# Minibinder substitutions against acyl-[acyl-carrier-protein]--UDP-N-acetylglucosamine O-acyltransferase

The target was acyl-[acyl-carrier-protein]--UDP-N-acetylglucosamine O-acyltransferase.

Target sequence: MADQLTTFSRGIDASAAIHPTALVAEGASIGPGCRIGPFCTVSAQAVLEANVNLISHVVIDGDVRLGEGVQVSPFATIGLPPQDLKYKGEPTRVEIGARTMIREHATIHRGSVGGHGVTKVGADCLIMCTAHIGHDCELDHHVILANNVMLGGHVHIADTVFVGGGAALHQFVRIGRQAVVGGMTGVEADVIPFGAVMGDRARLTGLNLIGLKRRGFPRSQINTLRAVYRALFRAPGVFEDRVKTVETQYGDDPVVQEILAFVRADSRRGLCKARRAVIEDDEAEAG

Starting binder sequence: MDEKEFQIARRGVFSSIRELRAAVRAVVRSGDLDAAERRLDDIAHGNHNVVYFIENLILNDVEMSEDMRRRLNRLKRIWQRVVRFLQRVLRRM

Here is the predicted structure of the unmutated complex.
């Protein structure tokens, strides 16, 4: 009699450790060395790469892919539907890159058909307690969302950004590489690469100079970036003319070209600006 | 840096202090002091953004008055004292 195979554990590697109280739906793909702790729920569409650790009380819902070595702390929920009323149950996705750590009570919603159909978190990120990643967000690598950070839908966060605890980012905001967002900051517009912002209606306070120094940028390049910042955000004149001046004077520097590309890209929100005295004060005090 | 920007930074620091204290208090009320200490450490390291951001403000304003610099450094020390105080309290309970 040839194999009368009845498959009850599809795609579960023999080395995976699954607690008896976990509910792993038939069809889930569970890679080698994975650990699924007590009271976790894993959807039929889930794909867990090697050495994923769901500590306990984790919900994985829908089409969710967890990269190698991802760790998920208790009471985090990944892949639940968007809060967008236009969402109609479409089978959109979540993708989370290798070694990313997701802490207690974090929420990551799946994408929508109005976006790219996927919410993405890169590798080596830290998503701290109670952080929310809205539908269709795209976080690159080495991103830190501190406690209680809230991302609206379609937010894009480039590599190596730190978002301080309790900050909130409006939908469609872009945050450039190595920017820093202060705690309790409300971001309504795009933040340039290496920018530093604070305030409940955020404004640029300068560059992330400590980050640049810690990452070993040459002093001459840091000085170039300071000059670029001043020319774009502190000098008089029409912004478009200032952009052209920066390109003429500093455009051979590839980091400057990164800033210029960011500034020139299509934007739903416009750029976060440096604080200006009287007009900005009136708007800040209205809150 | 002018007075309005300083007041925004000050409000941010005190909002962060309130969030830290509330988070620690909630875990202490649960009775798990090791979890409370872990929560404090997590928030302090994730939220050390306060010290980092104040230092970044000082670096970005080469013409900052000595008075404003002292006021910003005071905010930094207030945050550090609150973190250290909570750490000591938790270790002694």
């Amino acid at each position: 009699m040839a194999d009368q195979l009845t498959t009850f554990s599809r795609g579960i590697d023999a080395s995976a450790a699954i607690h008896p109280t976990a509910l792993v739906a038939e069809g889930a793909s569970i890679g080698p060395g994975c650990r699924i702790g007590p009271f976790c729920t894993v959807s039929a569409q889930a794909v867990l790469e090697a050495n994923v650790n769901l500590i306990s009380h984790v919900v994985i819902d829908g089409d969710v892919r967890l990269g190698e070595g991802v760790q998920v702390s208790p009471f985090a929920t990944i892949g639940l539907p968007p809060q967008d009323l236009k969402y109609k149950g479409e089978p959109t996705r979540v993708e989370i890159g290798a070694r990313t750590m997701i802490r207690e009570h974090a929420t990551i919603h799946r994408g929508s058909v109005g976006g790219h159909g996927v919410t993405k978190v890169g590798a080596d990120c830290l998503i701290m307690c109670t952080a929310h990643i809205g539908h269709d967000c795209e976080l690159d690598h080495h991103v830190i969302l501190a406690n209680n950070v809230m991302l609206g839908g379609h937010v894009h966060i480039a590599d190596t950004v730190f978002v301080g605890g309790g900050a909130a980012l409006h939908q469609f905001v872009r945050i450039g590489r190595q920017a820093v967002v202060g705690g309790m900051t409300g971001v309504e517009a795009d933040v340039i690469p290496f920018g530093a912002v604070m305030g409940d209606r955020a404004r640029l306070t300068g560059l992330n100079l400590i980050g640049l120094k810690r990452r070993g940028f040459p002093r001459s390049q840091i000085n170039t970036l300071r000059a670029v910042y001043r020319a774009l955000f502190r000098a008089p004149g029409v912004f478009e003319d200032r952009v052209k001046t920066v390109e003429t004077q500093y455009g051979d520097d590839p980091v400057v070209q990164e800033i210029l590309a960011f500034v020139r890209a299509d934007s739903r929100r416009g750029l976060c600006k440096a604080r200006r005295a009287v007009i900005e004060d009136d708007e800040a005090e209205a809150g | 840096m002018d007075e309005k920007e300083f007041q925004i930074a000050r409000r941010g620091v005190f909002s962060s202090i309130r969030e830290l204290r509330a988070a620690v208090r909630a875990v202490v009320r649960s009775g798990d002091l090791d979890a409370a200490e872990r929560r404090l450490d997590d928030i302090a390291h994730g939220n050390h953004n306060v010290v980092y951001f104040i230092e970044n403000l000082i670096l970005n304003d080469v013409e900052m008055s000595e008075d404003m610099r002292r006021r910003l450094n005071r905010l930094k020390r207030i945050w550090q004292r609150v973190v250290r105080f909570l750490q000591r309290v938790l270790r002694r309970m």

All structures and binding outcomes here were predicted by computation, and none was measured in an experiment.

## Asp2→Gln, Gly12→Leu and Val62→Trp

In the starting binder, Asp2 formed a salt bridge with target Arg275, while Gly12 in helix 1 and Val62 in a loop only grazed target Met184 and Arg226, respectively. The predicted effect of replacing all three was negative, and the start remained the current lead.

The mutant could not be placed reliably on the target. Losing the charge pair or crowding Met184 may have contributed.

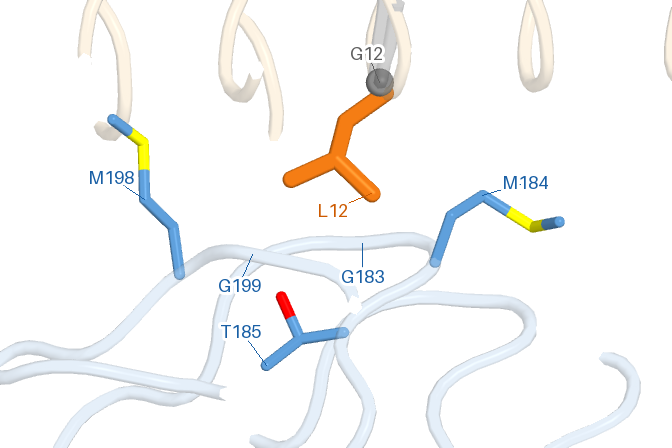
Gly12→Leu overlaid on the earlier pose, with the old residue in gray, the new one in orange and target residues, including Met184 and Met198, in blue. Dashes in these pictures mark polar contacts in a single prediction; the discussion ignores those that don't recur across predictions.

## Asn49→Gly and Phe53→Val

Both substitutions shrank side chains in binder helix 2, where Asn49 rested on target Phe162 and Phe53 covered target Val180, Gly182, Val197 and Met198. The modelled interface deteriorated, and neither was kept.

No dependable pose emerged. Valine was probably too small to cover the same nonpolar surface, and glycine may have loosened the helix.

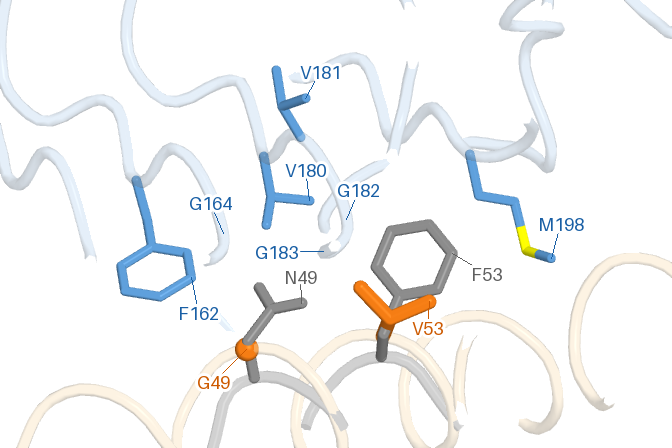
Phe53→Val and Asn49→Gly near target Phe162, Val180, Gly182 and Met198.

## Arg39→Lys, Asp42→Arg and Leu57→Gln

Along binder helix 2, Arg39 brushed target Cys129 and Asn147, Asp42 paired with target Arg103, and Leu57 lay against target Met198 and Thr205. This mutant had a negative predicted effect and was dropped.

Its placement was uncertain. The charge reversal facing Arg103 was a plausible cause, although it was not tested alone.

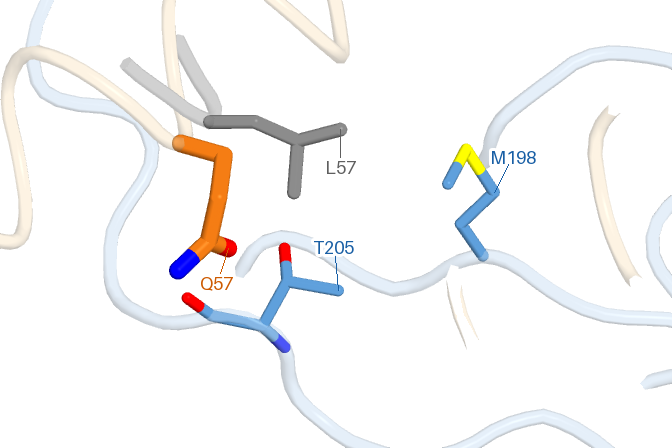
Leu57→Gln beside target Met198 and Thr205.

## Ile8→Phe and Tyr52→Glu

Binder Ile8, in helix 1, touched target Met198. In helix 2, Tyr52 leaned on target Asn208 and Ile210 and hydrogen-bonded to Asn208 and the Gly211 backbone. The modelled interface improved greatly, and this mutant became the current lead.

Phe8 spread across target Met184, Thr185, Met198, Gly199 and Asp200. Glu52 stayed against target Ile210 and gained a salt bridge with Arg214. Binder His48 also met that arginine, while binder Arg39 came near the like-charged target Arg103. Broader packing and the new charge pair could each have helped.

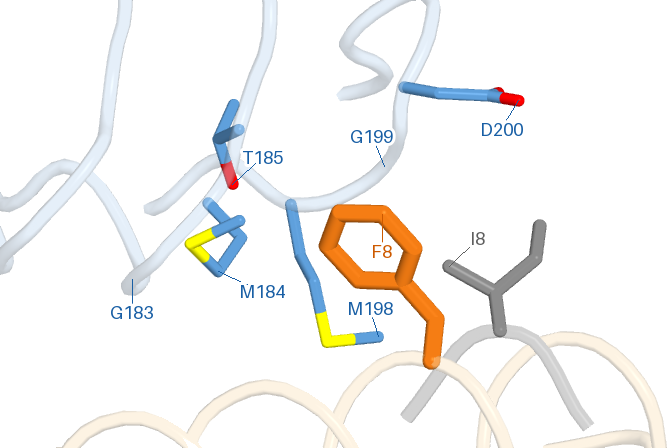
Ile8→Phe among target Met184, Thr185, Met198, Gly199 and Asp200.

## Arg38→Lys, Asn49→Leu and Leu57→Thr

Arg38, in binder helix 2, formed a salt bridge with target Glu104 and lay against Ile55 and the like-charged Arg103. Binder Asn49 contacted target Phe162, and binder Leu57 contacted target Met198 and Thr205. The predicted effect was strongly negative, so the current lead stood.

Lys38 barely reached the arginine's former partners, Leu49 remained on Phe162, and Thr57 made no consistent contact. Losing the Glu104 salt bridge may have mattered, as may threonine's poor fit to helices.

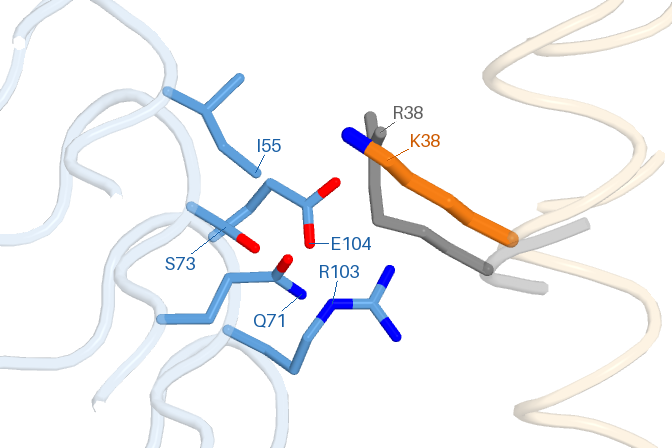
Arg38→Lys near target Ile55, Arg103 and Glu104.

## Phe8→Ser and Asn49→Ile

Binder Phe8 covered the target patch around Met184 and Met198, and binder Asn49 sat on target Phe162. With both replaced, the modelled interface deteriorated, and the mutant was set aside.

Ser8 only skimmed target Gly199, whereas Ile49 kept Phe162 and added target Ile144. Removing the aromatic ring probably cost more than any gain at position 49.

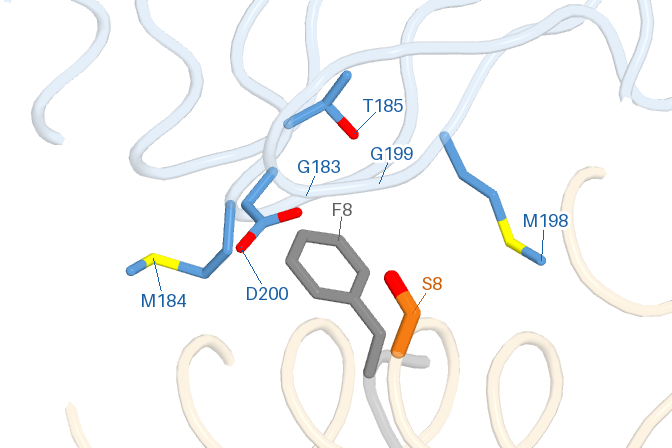
Phe8→Ser facing target Met184, Met198 and Gly199.

## Glu52→Tyr, Phe53→His and Asn56→Leu

In the current lead, Glu52 paired with target Arg214, and Phe53 covered target Val180, Gly182 and Met198. Binder Asn56 hydrogen-bonded to target Asn208 and the backbone of Leu209 and Ile210. Together the substitutions had a negative predicted effect and were discarded.

Tyr52 recovered its earlier hydrogen bonds but lacked the salt bridge, and His53 traded Met198 for target Phe162. Leu56 still touched the target's Asn208–Ile210 stretch, but its side chain could not form hydrogen bonds. Any of these losses could have been responsible.

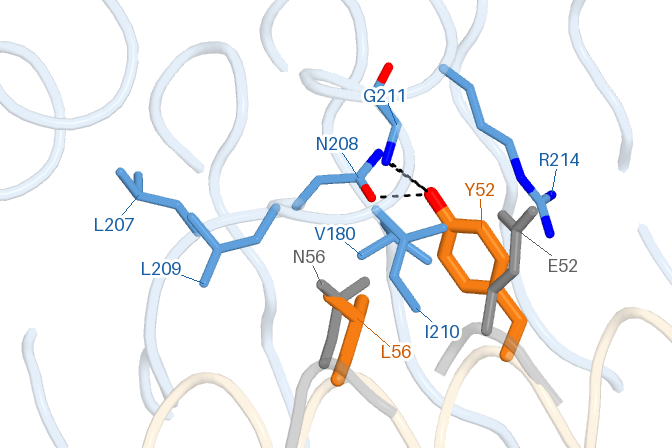
Asn56→Leu and Glu52→Tyr beside target Asn208, Leu209, Ile210 and Arg214.

## His48→Tyr, Glu55→Leu and Asn60→Tyr

On binder helix 2, His48 hydrogen-bonded to target Arg214 and Glu55 touched target Ile210. Binder Asn60 nestled against target Thr205, Gly206 and Leu209 and hydrogen-bonded to the Leu207 backbone. The modelled interface deteriorated sharply, leaving the current lead in place.

The mutant had no trustworthy pose. One possibility was that tyrosine was too bulky to replace Asn60 so close to the target backbone.

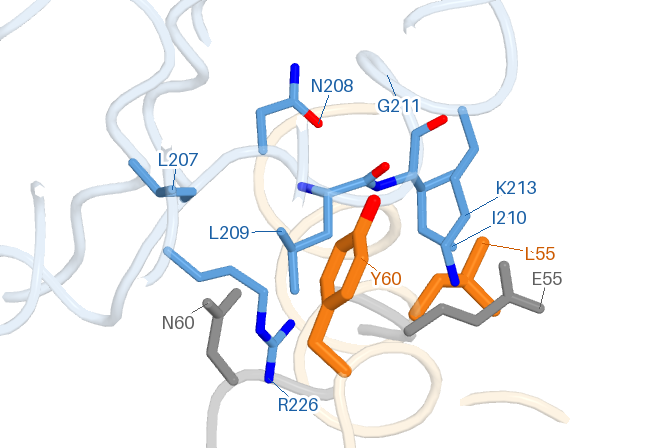
Asn60→Tyr and Glu55→Leu overlaid on the earlier pose, near target Leu207, Leu209 and Ile210.

## Asn49→Phe

Binder Asn49 had only target Phe162 as a packing partner. The predicted effect of this single substitution was positive, making the mutant the current lead.

Phe49 retained that contact and extended to target Gly164, Val180 and Gly182. Glycines have no side chain, so they probably left room for a flat ring to settle on this nonpolar surface.

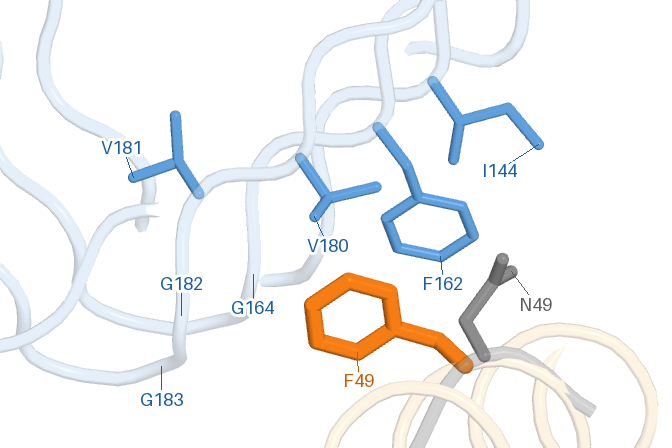
Asn49→Phe against target Phe162, Gly164, Val180 and Gly182.

## Ala9→Leu, His48→Gln and Val62→Glu

In the current lead, Ala9, His48 and Val62 made only glancing contact with target Met198, Arg214 and Arg226, respectively. The modelled interface improved, and all three substitutions were carried forward.

Leu9 packed against Met198 from helix 1, Glu62 formed a salt bridge with Arg226, and Gln48 still hardly reached Arg214. The first two looked the likelier contributors, though neither was isolated.

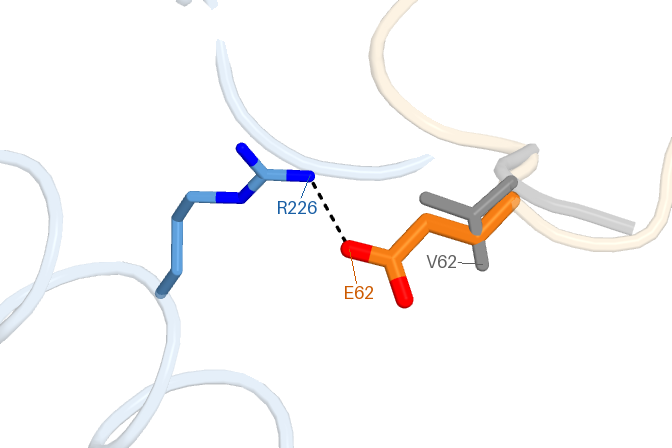
Val62→Glu next to target Arg226.

## Gln48→Arg

Binder Gln48 lay just within reach of target Arg214. The predicted effect of arginine here was roughly neutral, and the current lead kept glutamine.

Arg48 put a positive charge near Arg214 without an evident penalty, perhaps because both long side chains could adjust.

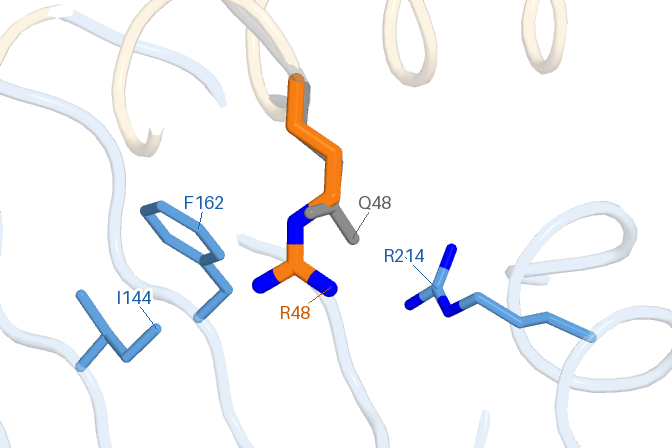
Gln48→Arg with target Ile144, Phe162 and Arg214.

## Phe8→His, Arg39→Leu and Glu52→Tyr

Binder Phe8 rested on target Met184, Met198, Gly199 and Asp200. In helix 2, Arg39 grazed target Arg103 and Cys129, and Glu52 paired with target Arg214. The modelled interface deteriorated in this mutant, which was not retained.

His8 stayed on the same patch and added hydrogen bonds to Met184 and Asp200, while Leu39 had no stable partner. Tyr52 again exchanged the salt bridge for hydrogen bonds. Binder Glu5 and Leu9 lost contact with Met198, although binder Met1 gained it. The extra hydrogen bonds apparently did not make up for the lost charge pair and altered packing.

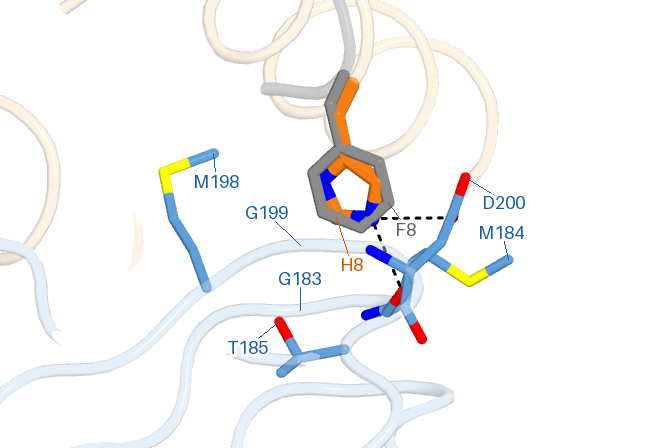
Phe8→His among target Met184, Met198, Gly199 and Asp200.

## Leu57→Val and Leu59→Gln

Late in binder helix 2, Leu57 touched target Met198 and Thr205. Binder Leu59 lay on target Leu209 and Ile210, with a backbone hydrogen bond to target Arg226. The modelled interface was essentially unchanged in quality, and both leucines stayed.

Val57 made no lasting contact, and Gln59 instead hydrogen-bonded to target Lys213. Either the leucine contacts mattered little or the new bond offset their loss.

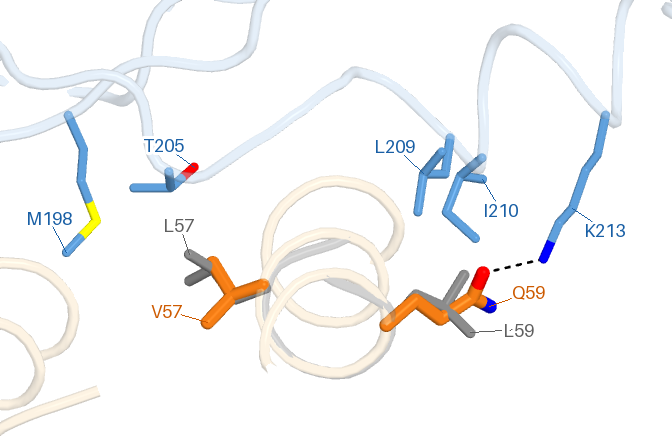
Leu59→Gln and Leu57→Val near target Met198, Thr205, Leu209, Ile210 and Lys213.

## Lys4→His

Lys4, in binder helix 1, had no persistent contact with the target. Replacing it had a negligible predicted effect, so the current lead was retained.

His4 likewise found no steady partner, which probably explained the tolerance. Elsewhere, the backbone of binder Arg38 gained a hydrogen bond to target Arg103, without evident benefit.

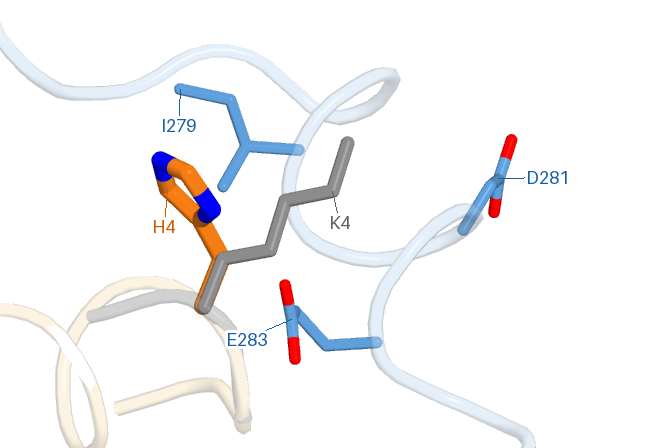
Lys4→His with target Ile279, Asp281 and Glu283.

## The resulting design

The best design overall combined Ile8→Phe, Ala9→Leu, His48→Gln, Asn49→Phe, Tyr52→Glu and Val62→Glu. Its modelled interface was greatly improved over the start and was predicted with confidence.

Final binder sequence: MDEKEFQFLRRGVFSSIRELRAAVRAVVRSGDLDAAERRLDDIAHGNQFVVEFIENLILNDEEMSEDMRRRLNRLKRIWQRVVRFLQRVLRRM

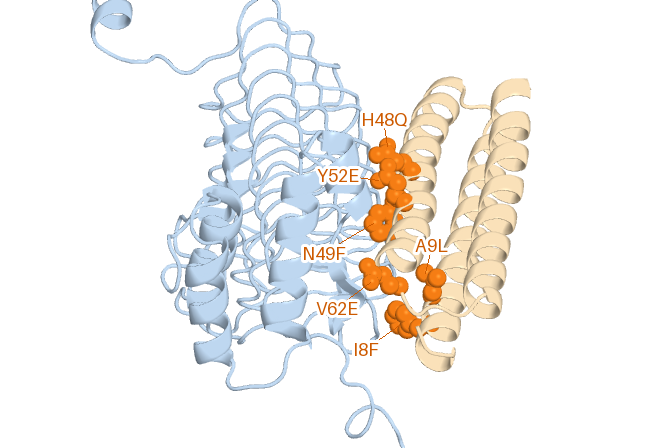
The final complex, with the target in pale blue, the binder in pale orange and side chains that differ from the start as orange spheres.

## What the predictions favored

The predictions favored broad nonpolar side chains over the target surface around Phe162, Val180, Met184 and Met198. The binder covered it with Phe8, Leu9, Phe49 and Phe53, of which only Phe49 was shown to help on its own. Along the target backbone from Leu207 to Ile210, the preferred residues were the small hydrogen-bonding amides of binder Asn56 and Asn60.

Around this core, the models favored complementary charges: binder Asp2 and Glu5 with target Arg275, Asp42 with target Arg103, Glu52 with target Arg214, Glu62 with target Arg226, and Arg38 with target Glu104. The binder tolerated histidine at position 4, arginine at 48, and valine at 57 together with glutamine at 59.

The changes to avoid were inferred from mutants with several substitutions, so each remained tentative. The predictions disfavored smaller or more polar residues at binder positions 8 and 53, bulky replacements for Asn56 and Asn60, and substitutions that gave up salt bridges.